User: The target is primosomal replication protein N from a Burkholderiales bacterium.

Target sequence: MLGATGFLPADPDRGNSSRMLGNVNRVQMNATLIERTALRFTPAGIPVIEAQLQHLSDTVEAGTSRRLDFPFAVIAIGGTARQLASERLGCELALSGFLAPRSRRSTRLLVHVLEFSRVDAPAEASAIRNDEKARTE

Starting binder sequence: QEFDADEEFRRFYERHRRGFVGTEDDAEFFDGAFENMKRRFERGPAPKNEATFRRLVRRFRRILARYERVREERREREQQQ

Computed backbone of the complex, before any changes:
Amino acid sequence: MLGATGFLPADPDRGNSSRMLGNVNRVQMNATLIERTALRFTPAGIPVIEAQLQHLSDTVEAGTSRRLDFPFAVIAIGGTARQLASERLGCELALSGFLAPRSRRSTRLLVHVLEFSRVDAPAEASAIRNDEKARTE
Amino acid sequence: QEFDADEEFRRFYERHRRGFVGTEDDAEFFDGAFENMKRRFERGPAPKNEATFRRLVRRFRRILARYERVREERREREQQQ
Repeated sequence: MLGATGFLPADPDRGNSSRMLGNVNRVQMNATLIERTALRFTPAGIPVIEAQLQHLSDTVEAGTSRRLDFPFAVIAIGGTARQLASERLGCELALSGFLAPRSRRSTRLLVHVLEFSRVDAPAEASAIRNDEKARTE
Repeated sequence: QEFDADEEFRRFYERHRRGFVGTEDDAEFFDGAFENMKRRFERGPAPKNEATFRRLVRRFRRILARYERVREERREREQQQ
């Protein structure tokens, strides 16, 4: 097929750390976890979860303050799905992922979550101190 | 008179949680969202005053309203099966 010049294992594209023009599809958002499904598994045994999130923010657009307040659907697979399955409802997440249609024919977009963490998780000591003060009699 | 955030959060929680919670999922959601609101107040960059508190309560209420809508839609789907 091809291998006539396999002496040199050089990969010139491996050194290009810049994002490729026209190929970027990344989303970064903060959102509240409203609801999630139970984990399910593909025939290959890969965990999958879907969730509904809510985004609320204020931004300035053309000199005018604008409030963004909208729900959106996400899907996660593999280790991220297991991680999302264990999150507490109502928590706020910082996520990154990409957009894709729900199915080949759908006009609905879904955010595929690649990674996330808690947004407003204070330092563990701070959160613990607040809870312990509230419980003390 | 200075704003007493601890008292206002406690009063808000006591006043609003009972009427919201019917199931354990409701309780988990309310407590998670309430804790996030407190963290935003305590850890956020805004001044820790009444105006900030009221703004965060409005944000919290929008989040609760979304949860209630999703919960109602889920119940309607389950009733139709």

Advisor: Every structure and binding outcome here is a prediction from a modelled interface, not a measurement.

User: The first step is A33N. Should it bind worse than the starting design?

Advisor: Yes, it is predicted to bind far worse. The binder's A33, in helix 2, just grazes target G90, and with asparagine no reliable complex emerges. There may be too little room for anything much larger than a methyl group.

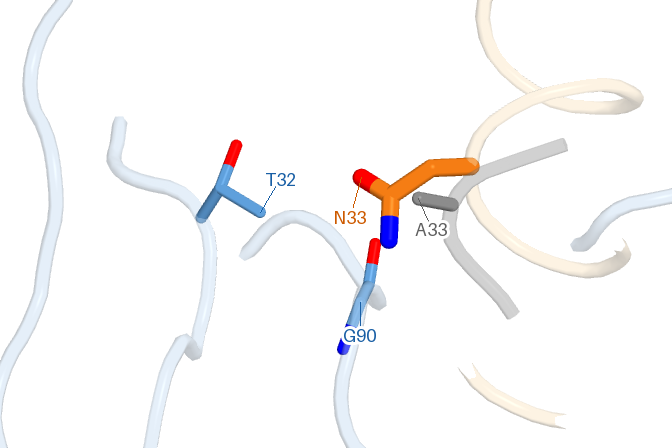
A33N near target T32 and G90, with the old side chain gray, the new one orange and target residues blue. Throughout, dashed lines are the polar contacts of just the one model drawn; the text follows the consensus of the predictions, so the two can differ.

User: In which direction does F29L+R43L+I63F push binding?

Advisor: Sharply downward in the prediction. In helix 2, F29 rests on target I34, L89 and G90, while R43 brushes target P122. In helix 3, I63 lies against target T32 and L56. The variant has no dependable placement. Reshaping these hydrophobic contacts could spoil the fit, but no single replacement can be blamed.

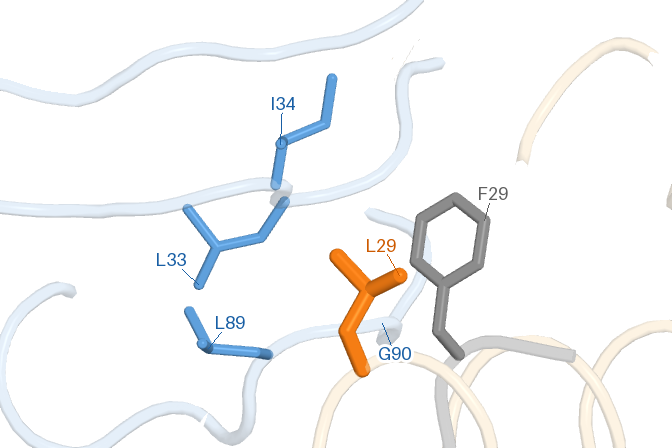
F29L with target L33, I34, L89 and G90.

User: Does R59I bring stronger binding?

Advisor: No, predicted binding weakens greatly, with no trustworthy pose. R59, in helix 3, lies along target L56 and forms a salt bridge with target E92. Isoleucine keeps the hydrophobic character but lacks the reach and charge, which suggests the pairing with E92 matters.

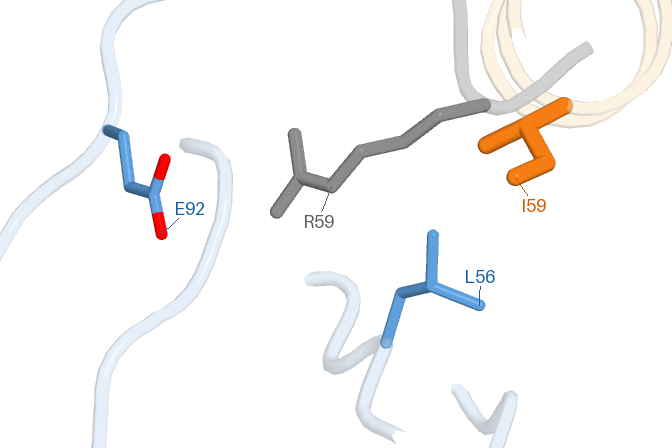
R59I with target L56 and E92.

User: Should V70R bind worse than the best design so far?

Advisor: No, it should bind better, according to the model. In helix 3, V70 touches target I34 and E35. Arginine keeps those contacts, reaches target Q52 and forms a salt bridge with target E35, a likely source of the gain. Elsewhere, binder D25 settles against target L89, and binder R66 loses its hydrogen bond to target Q54. V70R is carried forward.

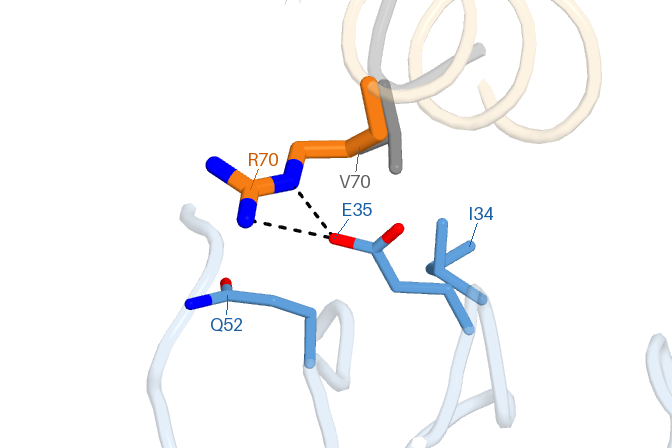
V70R with target I34, E35 and Q52.

User: Which way does F29A move binding?

Advisor: Steeply downward, by the prediction. Alanine removes the ring that covers target I34, L89 and G90, and the binder finds no convincing position. As this replacement comes alone, it points to F29 as a hydrophobic anchor.

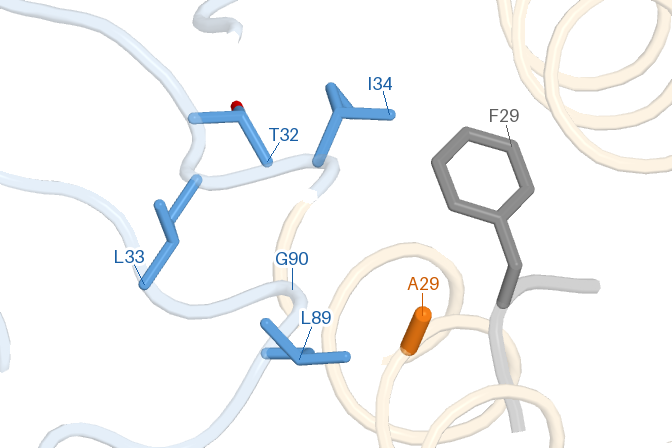
F29A with target T32, L33, I34, L89 and G90.

User: Does E28L strengthen binding?

Advisor: No, modelled binding is far weaker. E28, in helix 2, sits against target R88 and L89 and hydrogen-bonds to the L89 backbone. Leucine cannot make that bond and scarcely reaches either residue. Binder I63 gains contact with target Q54, but binder D25, R62 and R70 each lose some packing. This target loop seems to need a polar partner, despite its leucine.

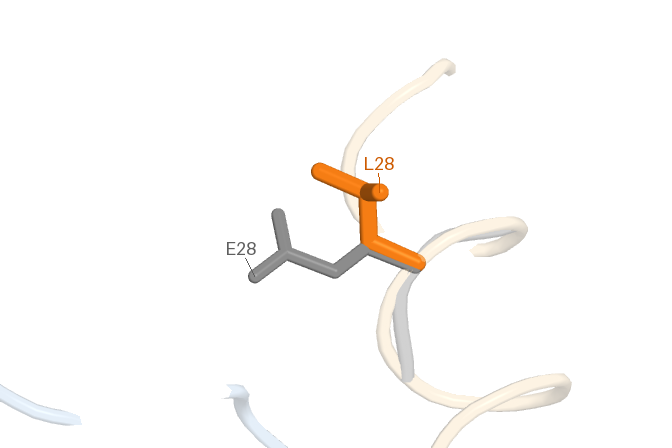
E28L, with the old binder overlaid on the new pose and no target residue near enough to draw.

User: Would R43K bind worse than the best design so far?

Advisor: No, it is expected to bind about the same. In the current design, helix 2's R43 leans on target D120, whereas lysine makes no lasting contact. That contact apparently contributes little, and R43 stays.

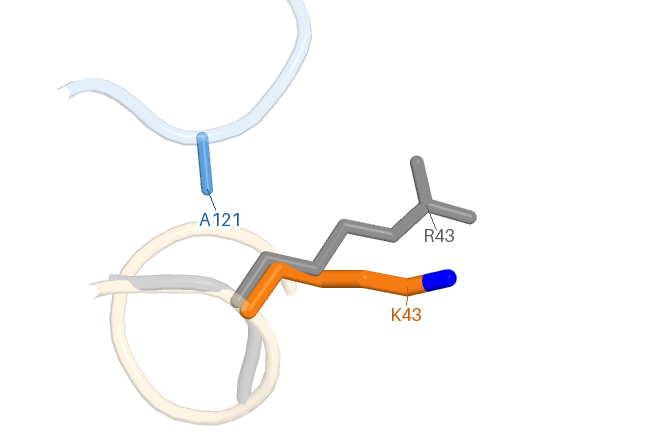
R43K near target A121, with the old binder overlaid on the new pose.

User: Where does F29L+G32R+R39L take binding?

Advisor: Far downward in the model, which gives no reliable complex. All three sit in helix 2. The F29 ring is lost, a long, charged side chain replaces G32 close to target residues R88 through C91, and leucine cannot reproduce the hydrogen bond from R39 to the target's D120 backbone. Any of these could contribute.

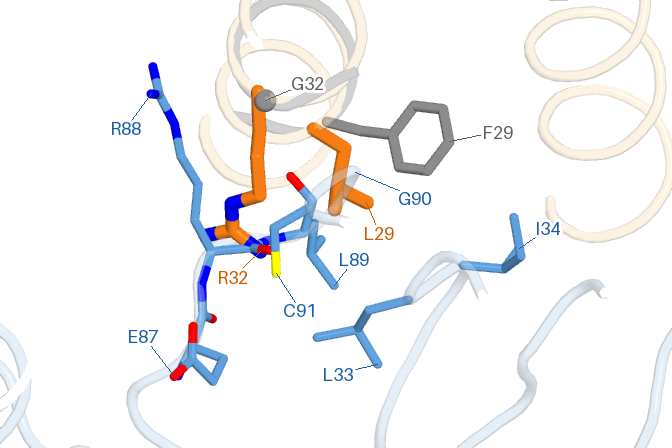
F29L and G32R, laid onto the earlier design's pose, with target I34, R88, L89, G90 and C91.

User: Does R62K+R66E+R74L give stronger binding?

Advisor: No, predicted binding falls a long way, and the pose is uncertain. In helix 3, R62 and R66 form salt bridges with target D69, and R74 forms one with target E35. R66 also packs against target I34, Q54 and P71. Removing positive charge and putting a glutamate near D69 plausibly clashes with this acidic surface, though the individual effects are unresolved.

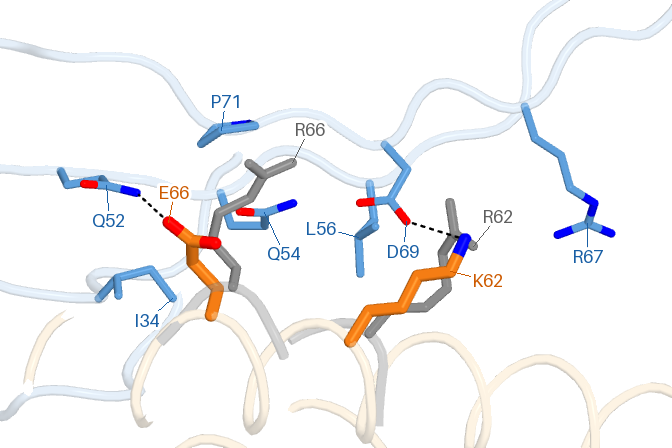
R66E and R62K with target I34, Q54, L56, R67 and D69.

User: Should G32T bind worse than the best design so far?

Advisor: No, the prediction is that it binds better. The binder's G32 only skims the target from R88 to C91. Threonine packs against target L89, G90 and C91 and hydrogen-bonds to target R88 and the L89 backbone. Nearby, binder N36 trades its hydrogen bond to target E92 for one to the G90 backbone, which binder A33 lets go. A compact side chain with a hydroxyl seems to fill the gap while satisfying polar groups. G32T joins V70R.

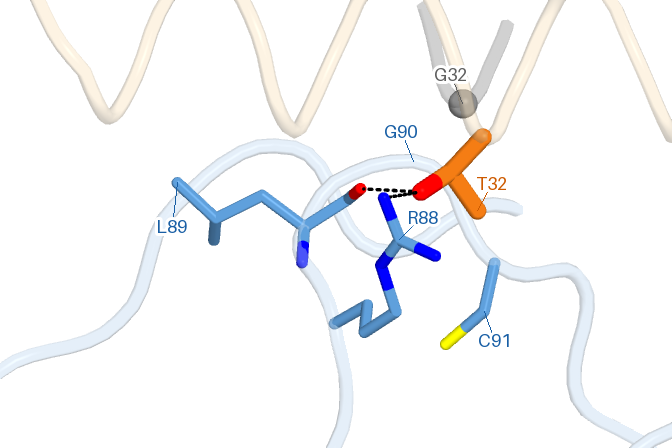
G32T with target R88, L89, G90 and C91.

User: In which direction does A33L push binding?

Advisor: Strongly downward, as computed. Leucine makes only glancing contact with target T32 and G90. Binder E28 gains a salt bridge with target R88 but loses its hydrogen bond to the L89 backbone. Since both asparagine and leucine fare badly at position 33, size looks more important than polarity.

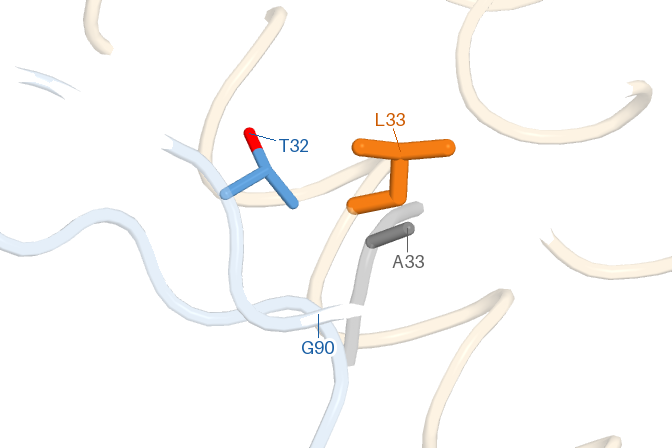
A33L with target T32 and G90.

User: Does E28R bring stronger binding?

Advisor: No, predicted binding weakens. Glutamate packs on target R88 and bonds to the L89 backbone, while arginine hardly touches L89. The binder shifts, and its T32 also loses its bond to that backbone. As with leucine, losing the glutamate's hold on the loop is a likely cause, and repulsion from R88 may add to it.

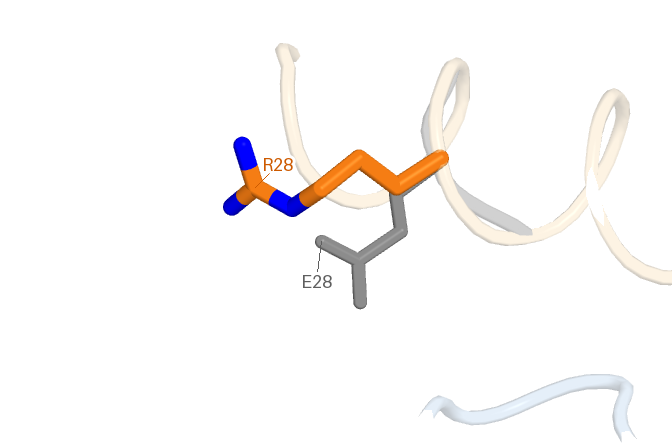
E28R, with the old binder overlaid on the new pose and no target residue close enough to show.

User: Is E28D+F29N+R40Q likely to bind worse than the best design so far?

Advisor: Yes, far worse in the prediction, with no credible pose. These helix 2 replacements shorten the acid that reaches the target's L89 backbone, make the hydrophobic anchor polar, and remove the charge that pairs R40 with target E92. Losing F29 might be enough, but this step cannot separate them.

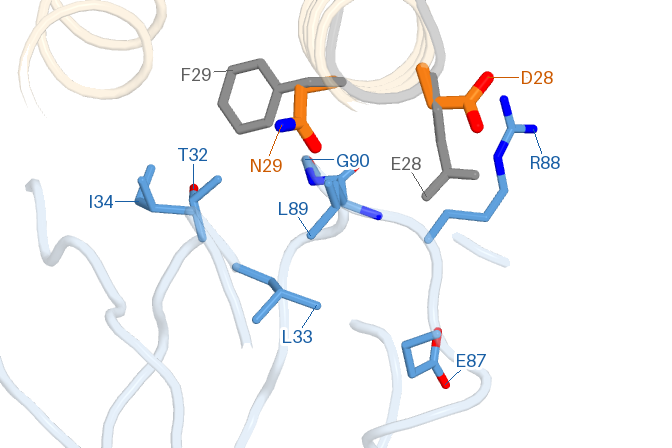
F29N and E28D, laid onto the earlier design's pose, with target I34, R88, L89 and G90.

User: Which way does K48P+I63L+R66A move binding?

Advisor: Upward, the model predicts. Position 48, in a binder loop, has no stable target contact before or after. In helix 3, I63 touches target L56, while leucine also reaches target T32 and Q54. A66 keeps contact with Q54 but gives up the arginine's packing on target I34 and P71. Binder E28 regains contact with target L89, and binder R62 loses a backbone hydrogen bond to Q54.

The helix may sit more snugly, and proline may stiffen the loop, but the credit belongs to the set. All three are carried forward.

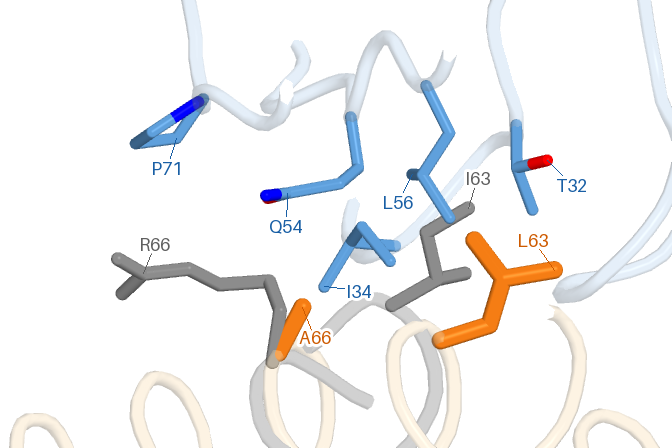
I63L and R66A with target T32, I34, Q54, L56 and P71.

User: Does E42M strengthen binding?

Advisor: No, predicted binding about matches the best design so far. Neither side chain at this helix 2 position holds on to the target, which probably explains the indifference. Binder R59 gains a hydrogen bond to the target's L56 backbone without evident benefit. E42 stays.

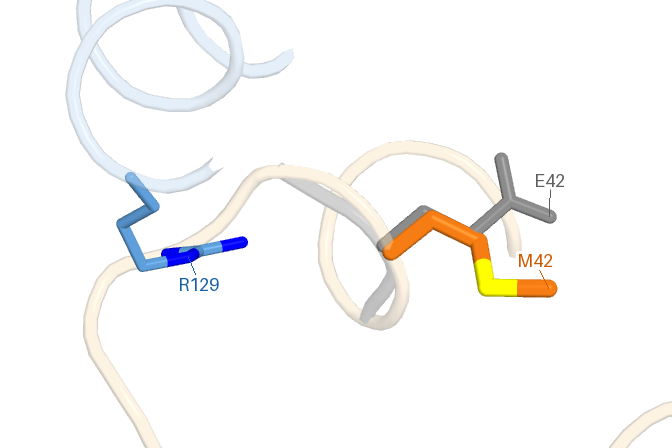
E42M near target R129.

User: Should F29D bind worse than the best design so far?

Advisor: Yes, it is expected to bind far worse, and no reliable complex forms in the model. F29 now covers target T32 as well as I34, L89 and G90. Aspartate offers a small, charged group to this largely nonpolar patch. Together with F29A, that suggests the site needs hydrophobic bulk.

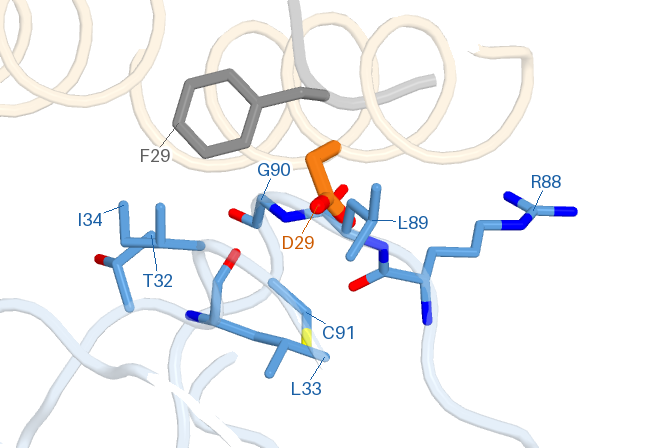
F29D, laid onto the earlier design's pose, with target T32, I34, L89 and G90.

User: Where does E28W+P48W+R62E take binding?

Advisor: A long way down, by the prediction. W28 touches target R88 but loses the packing and backbone bond at target L89. Position 48 stays clear of the target. E62 still rests on target L56, but puts a negative charge beside target D69, formerly its salt-bridge partner. The pose shifts, and binder T32 loses its hold on L89. Both W28 and E62 are plausible causes.

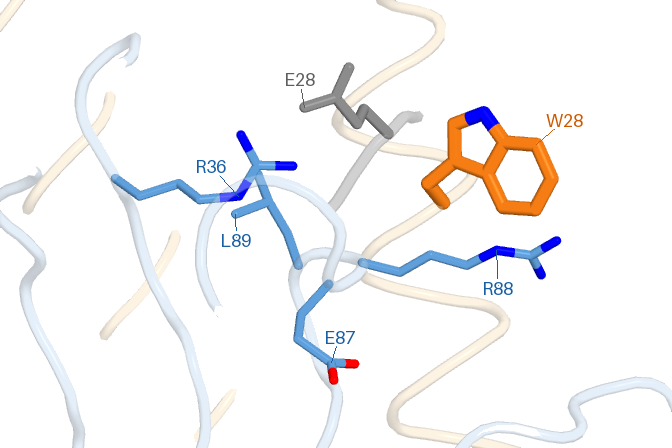
E28W with target R36, E87, R88 and L89.

User: Does A66P give stronger binding?

Advisor: No, modelled binding weakens. Proline touches target Q54 just as alanine does, and the only contact lost is between binder F29 and target T32. The contacts explain little, but proline lacks the backbone NH that a helix relies on and may distort helix 3.

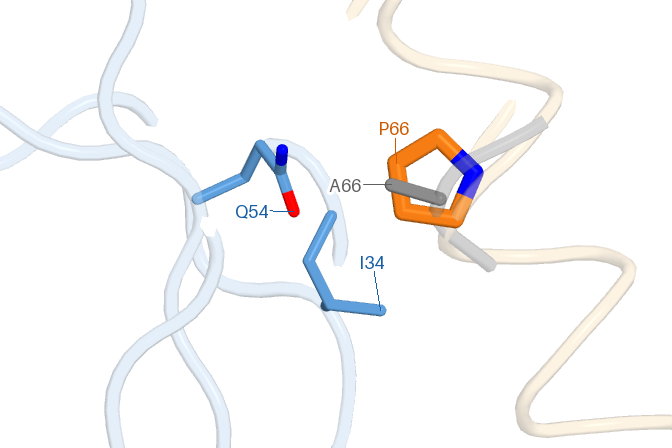
A66P with target I34 and Q54.

User: Which design is best overall?

Advisor: The one with G32T+K48P+I63L+R66A+V70R. It is predicted to bind far better than the start, with a confidently modelled interface.

Its sequence: QEFDADEEFRRFYERHRRGFVGTEDDAEFFDTAFENMKRRFERGPAPPNEATFRRLVRRFRRLLAAYERRREERREREQQQ

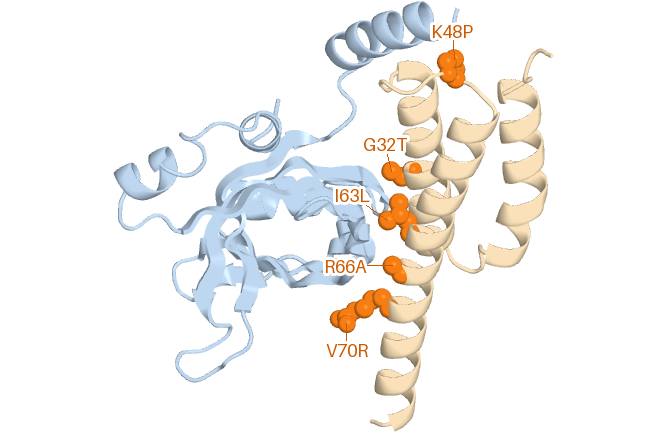
The final complex, with the target pale blue, the binder pale orange and side chains that differ from the start as orange spheres.

User: What does this target want from a binder?

Advisor: The predictions favor two helices combining close hydrophobic packing with well-placed polar groups. On helix 2, they favor the large aromatic F29 over target I34, L89 and G90. Beside it, E28 and the binder's compact T32 hydrogen-bond to the target's L89 backbone, and position 33 stays as small as alanine.

On helix 3, they favor long positive side chains facing the target's acids: R59 for target E92 and R70 for target E35. R62 and R74 pair with target D69 and E35, and helix 2's R40 with E92, though none of these is tested alone. L63 and A66, against the target surface around Q54, are favored as part of a set with P48. Binder positions 42 and 43 tolerate the replacements tried.

The predictions argue against shrinking F29 or making it polar, putting leucine or arginine at 28, enlarging A33, swapping R59 for a short hydrophobic residue, and placing proline at 66. More tentatively, they discourage acidic side chains facing target D69.